Side-chain substitutions in a minibinder against an archaeal protein

The target is an archaeal dinitrogenase iron-molybdenum cofactor biosynthesis domain-containing protein.

Target sequence: MRVKIAIPVKDNEGLESVISDVFSRAKYFFIGELEKERLVESSIIENEYTSLEYGAGPLVIKMLKDKGVKVVATREIGMGASSLLKSYGIKRIQASEGTTVKELIKLIQREL

Starting minibinder sequence: MRELTEEERRILKRLMRRFLRRNPREFEEVRRNEGNERLLIRFARRMARFLRENGLDMREFFSDIEDEDDFLLIGFYYSMDIVFGDGFFFLQ

A model of the two together, with the target as the first chain:
Amino acid sequence: MRVKIAIPVKDNEGLESVISDVFSRAKYFFIGELEKERLVESSIIENEYTSLEYGAGPLVIKMLKDKGVKVVATREIGMGASSLLKSYGIKRIQASEGTTVKELIKLIQREL
Amino acid sequence: MRELTEEERRILKRLMRRFLRRNPREFEEVRRNEGNERLLIRFARRMARFLRENGLDMREFFSDIEDEDDFLLIGFYYSMDIVFGDGFFFLQ
């Protein structure tokens, strides 16, 4: 069974991309599919909601839900983001500043 | 989905503040029970009805969301983000 994950990232450097300090206004999202202990598919997409004056948060989470994302790794997030992720059944794993996608995938796999 | 104009945003803020002031216990219950989808949807449905009855039909903004529950949830959080600001509900 594949599990789709998302990680907000600062840059488009594949597995070497670094987690973004912000969630809903991150410049990019790493989207990956994990099967057992392997990353079987991945891409990095630009976040179309980065420059919105308002409403970025719920729109980003709706986008992730529609893509079938089941797990996100994030830095600090607000109460509303936490609540909406929970309502959509999306698990959140809190990550440290400076962590790479490669490191976060390992962390996510341990929590699955 | 279409963005709210500055005028529509101002109207939404005014209407939402009135709605929340009239429903303080229900709003606090929602805040205390994060992730309780049924509770949130019930409150969001009342909110959407109130806004529509006062001239602001949220379906005009979210016409591409077909699932009723998704519409209500997204409408709720979008409105809260406008009323309380991005930092209250979501980190930037």

All structures and effects on binding described here are computed predictions, not measurements.

1. L73I changes a residue in binder helix 4 that only grazes target L84, S87 and Y88. The substitution is predicted to be harmless but no real improvement, so the starting design remains the running best. I73 brushes target L84 and Y88 lightly, and such a marginal contact probably makes the branching of the side chain unimportant.

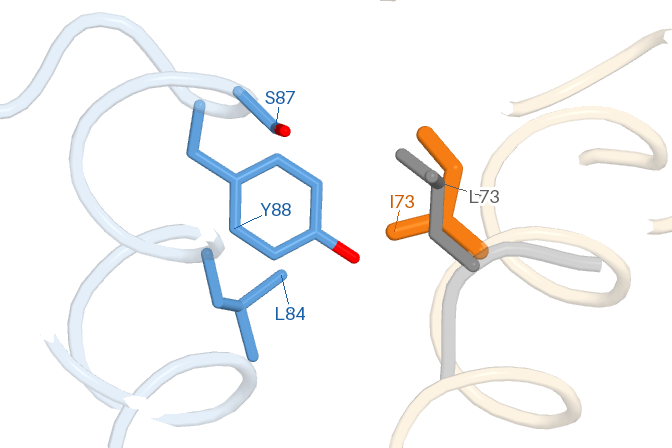
L73I beside target L84, S87 and Y88, with the old side chain in gray, the new one in orange and target residues in blue. In every panel, a dashed line is a polar contact in that particular model; the text counts only contacts that most of the models share.

2. E37D shortens an acidic side chain in binder helix 3 that scarcely reaches target S87. The change is expected to help, and it enters the running best. D37 rests against target S87 and hydrogen-bonds to it, suggesting that the shorter, less flexible side chain holds its carboxylate in a better place.

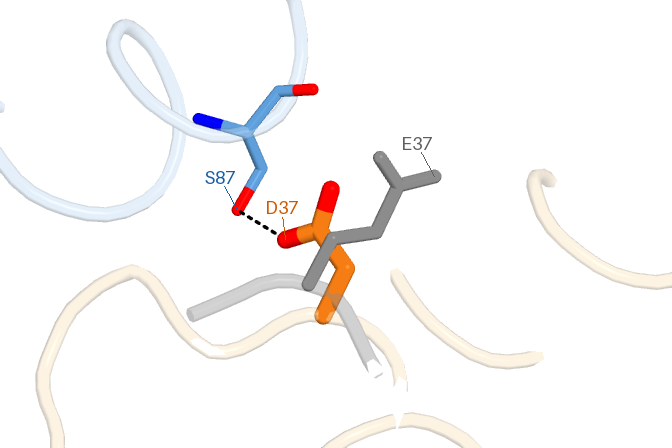
E37D shown with target S87.

3. D81N removes the charge from a helix 4 residue that lies against target G55 and hydrogen-bonds to its backbone. This is predicted to weaken binding, and D81 stays. N81 keeps a backbone hydrogen bond but loses the close packing. A neutral amide may be a poorer partner than a carboxylate for this loop's backbone.

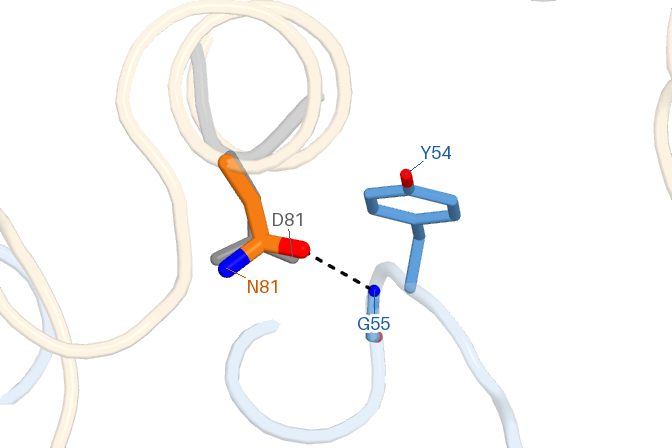
D81N shown with target Y54 and G55.

4. D81H puts an imidazole ring in place of the same aspartate, the partner of target G55. The result is computed to be strongly unfavorable and is discarded. H81 leans on target Y54 and has no bond to G55. Binder L4, I74 and D86 also lose their respective contacts with target Y54, Y88 and R25, so the ring appears to unsettle the wider interface.

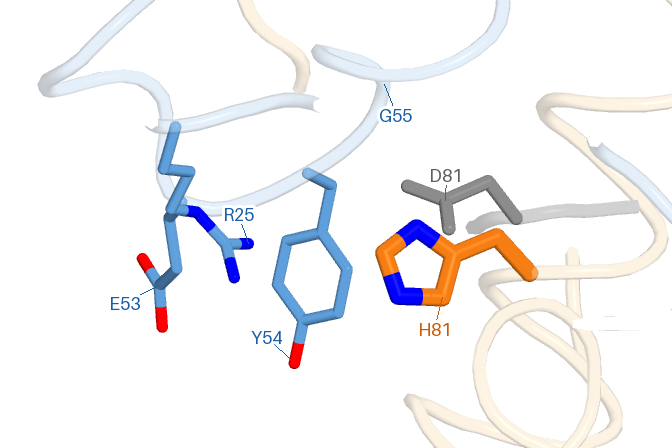
D81H shown with target R25, E53, Y54 and G55.

5. D70R reverses the charge of a helix 4 residue that forms salt bridges with target K62 and K65 and sits near the like charge of target D66. The substitution is expected to hurt badly and is not kept. R70 reaches target Y88 and the S87 backbone, but brings a positive charge close to K65. Binder D64 takes over the bridge to target K62, while binder L4, R9 and E34 lose contacts. Repulsion and a shifted pose plausibly account for the damage.

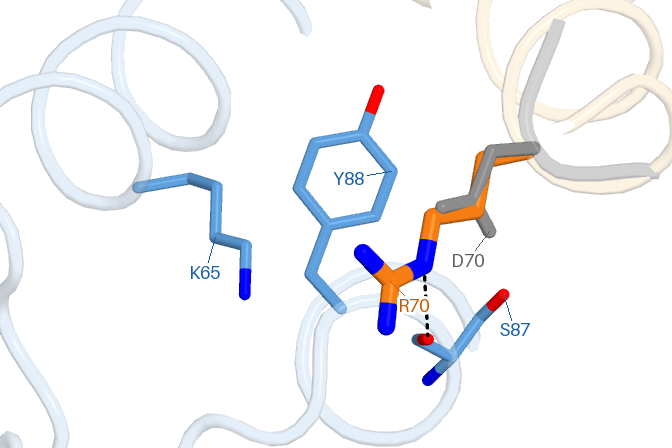
D70R shown with target K65, S87 and Y88, with the old binder superimposed on the new pose.

6. Y78N replaces a helix 4 ring that rests on target Y54 and G55 with a small amide. It is predicted to be harmful, so Y78 is retained. N78 still touches target Y54, as does the side of binder L4, but it no longer reaches G55. The larger ring probably covers this loop better.

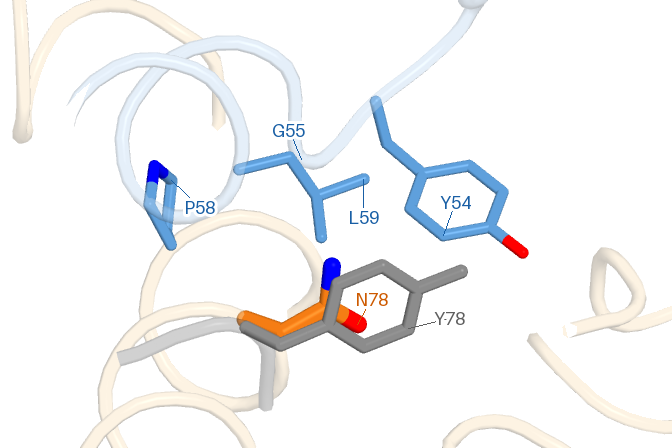
Y78N shown with target Y54, G55, P58 and L59.

7. F88I alters a residue in binder helix 5 that has no lasting contact with the target. Predicted binding is essentially unchanged, and the running best keeps F88. I88 also finds no consistent partner, which is the likely reason the exchange matters so little.

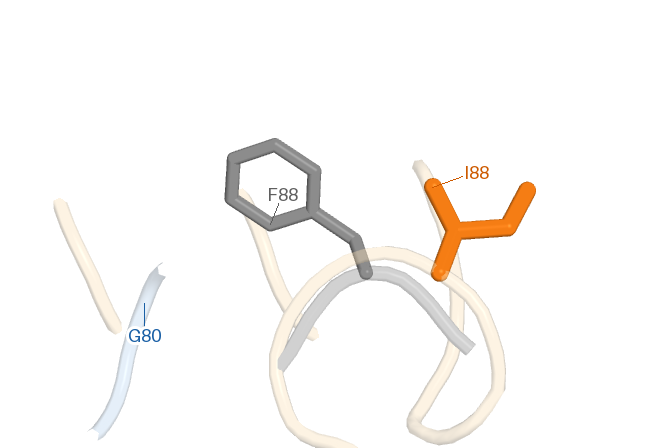
F88I shown with target G80.

8. D70N neutralizes the aspartate that pairs with target K62 and K65 while preserving its size. The change is computed to be unfavorable and is dropped. N70 touches and hydrogen-bonds to target Y88, binder D64 pairs with target K62, and binder Y77 loses its packing against target S83. A small amide seems to offer too little in return for the aspartate's salt bridges.

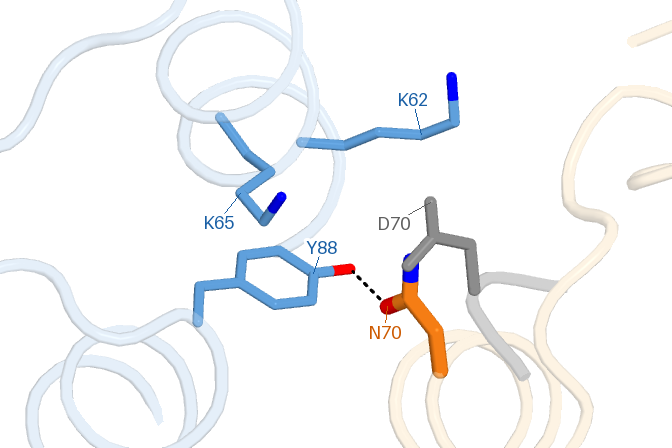
D70N shown with target K62, K65 and Y88.

9. D81F places a nonpolar ring where aspartate bonds to the backbone of target G55. It is predicted to weaken binding greatly, and D81 remains. The complex cannot be modelled reliably, so there are no new contacts to interpret. Added bulk and a side chain unable to hydrogen-bond are plausible causes.

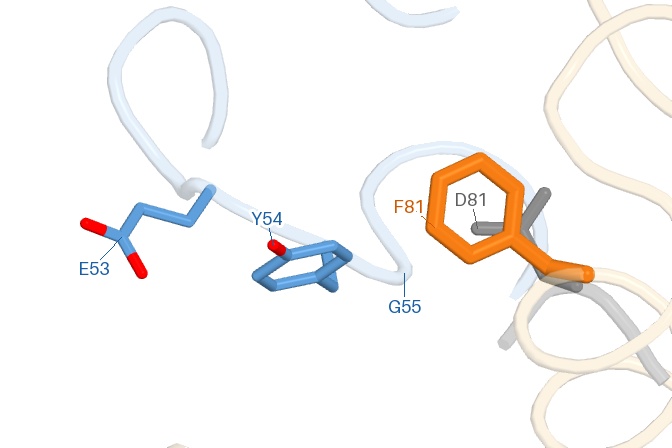
D81F shown with target E53, Y54 and G55.

10. E34L changes a binder loop glutamate that touches target S83 and hydrogen-bonds to its backbone. The substitution is predicted to strengthen binding and joins E37D in the running best. L34 settles against target M79 instead, and binder Y77 loses its packing on target S83. Pairing leucine with a nonpolar methionine apparently outweighs the lost hydrogen bond, for which water would compete.

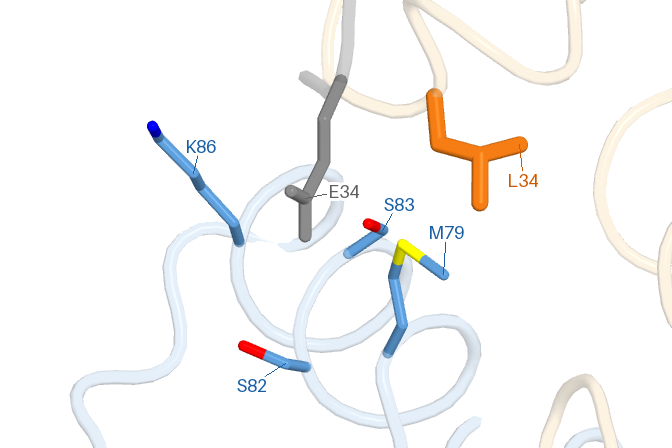
E34L shown with target M79, S82, S83 and K86.

11. D70Y introduces an aromatic ring in place of an aspartate that, in the current running best, forms a salt bridge with target K62 and a hydrogen bond with target Y88, packing against both. This is computed to be favorable and is carried forward. Y70 lies against target K65 and Y88, with a backbone hydrogen bond to the latter. Target K62 gains binder M1, F62 and D64 as partners, although binder R9 loses its salt bridge and D37 and I74 lose some packing. The D64 bridge also appears with R70 and N70, so the ring's broad contact is the likelier source of the gain.

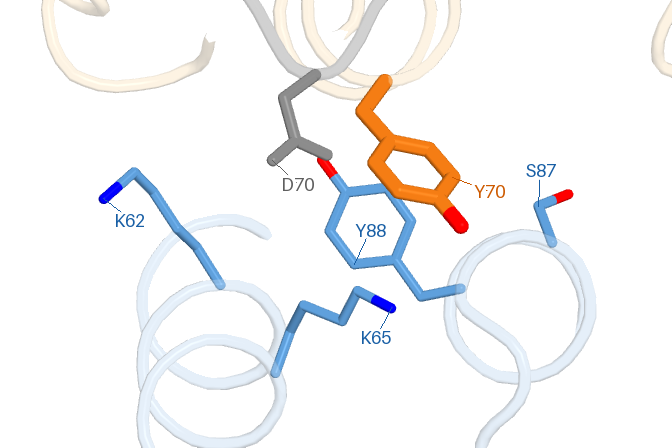
D70Y shown with target K62, K65, S87 and Y88.

12. D81L exchanges the aspartate at target G55 for a similarly branched but nonpolar side chain. The change is expected to hurt severely and is rejected. No dependable arrangement of the two proteins emerges. Leucine roughly mimics the shape of aspartate, which suggests that the polar end is what the site needs.

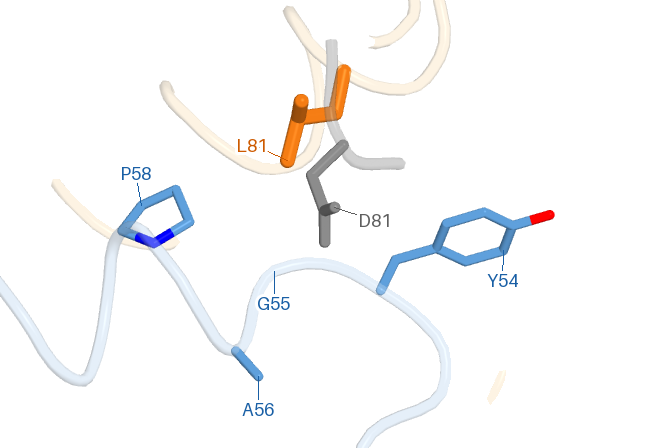
D81L shown with target Y54, G55, A56 and P58.

13. Y77H shrinks a helix 4 ring that sits on target P58, G80 and L84. The computed effect is about neutral, and Y77 stays. H77 loses target P58, keeps G80 and L84, and hydrogen-bonds to S83, while binder L34, D37 and Y70 pick up contacts. These gains may offset the reduced packing.

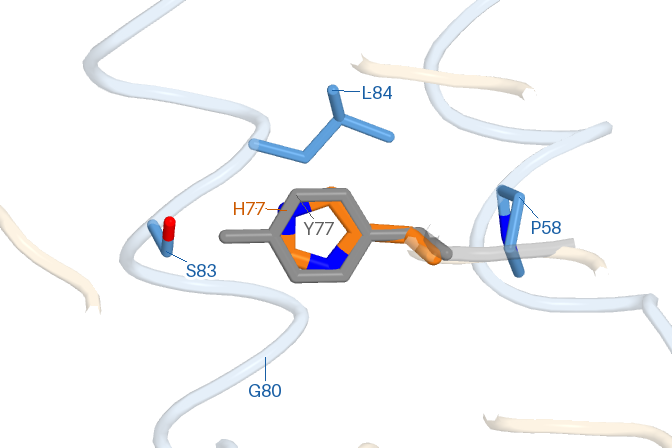
Y77H shown with target P58, G80, S83 and L84.

14. L34H substitutes a polar ring for the loop leucine that contacts target M79. Binding is predicted to weaken, so L34 is kept. H34 still meets target M79, and binder F89 gains a contact with target G80, so the contacts alone do not explain the result. Histidine may simply be a less hydrophobic partner for methionine.

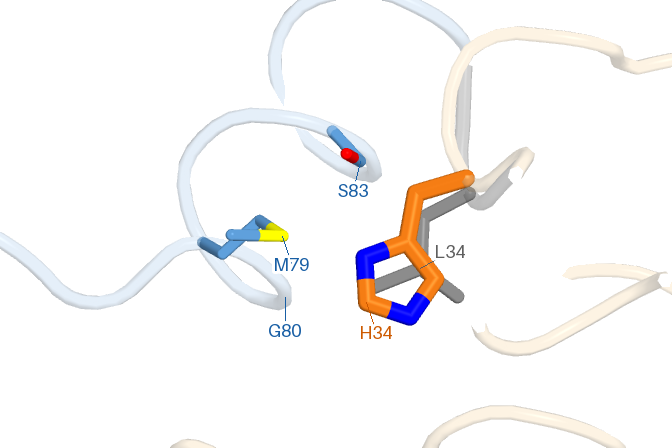
L34H shown with target M79, G80 and S83.

15. I65V trims one carbon from a binder loop residue that leans on target K62. The substitution is expected neither to help nor to hurt, and it is not adopted. V65 keeps that contact and binder F89 gains one with target G80, so the extra carbon seems dispensable.

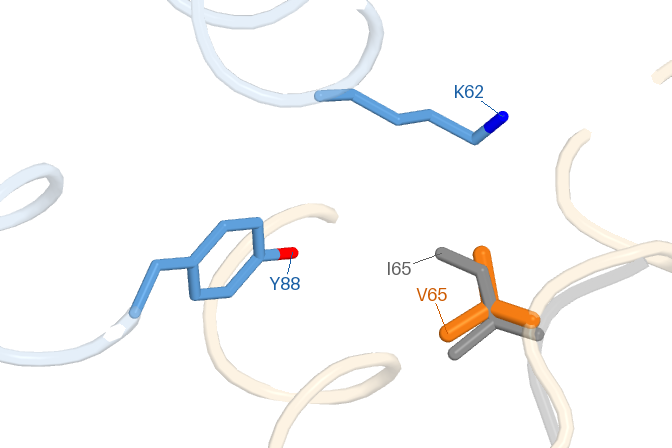
I65V shown with target K62 and Y88.

16. D81M puts a long, flexible side chain in place of the aspartate bonded to target G55. It is predicted to be very harmful, and the running best is unchanged. The binder's placement is too uncertain to assign contacts. Flexibility apparently cannot make up for the missing carboxylate.

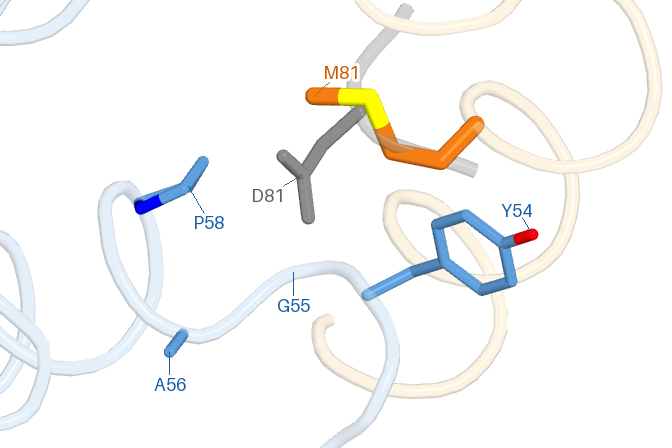
D81M shown with target Y54, G55, A56 and P58.

The best design overall is E34L/E37D/D70Y. It is predicted to bind far better than the starting design, and its interface is modelled with confidence.

Final sequence: MRELTEEERRILKRLMRRFLRRNPREFEEVRRNLGNDRLLIRFARRMARFLRENGLDMREFFSDIEDEDYFLLIGFYYSMDIVFGDGFFFLQ

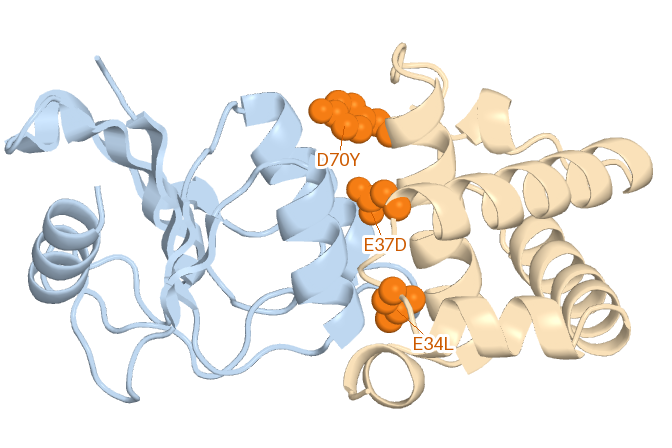
The whole final complex, with the target in pale blue, the binder in pale orange and the side chains that differ from the start as orange spheres.

The predictions favor an interface carried by binder helix 4, with aspartate at position 81 bonded to the backbone of target G55. Asparagine is a poorer choice there, and histidine, phenylalanine, leucine and methionine are far poorer. Along the same helix, tyrosine is favored over asparagine at 78, where it covers target G55 and L59. Tyrosine is also the best residue tried at 70, against target K65 and Y88, where asparagine and especially arginine are to be avoided. Either tyrosine or histidine serves at 77, over target G80 and L84.

Outside that helix, the predictions favor a nonpolar leucine at 34 for target M79, in preference to glutamate or histidine, and a short aspartate at 37 for target S87. Conservative nonpolar changes at binder 65, 73 and 88 make little predicted difference. Binder I74 and I82 add packing, and D64 and D86 form salt bridges with target K62 and R25 respectively, but no trial tests these positions directly.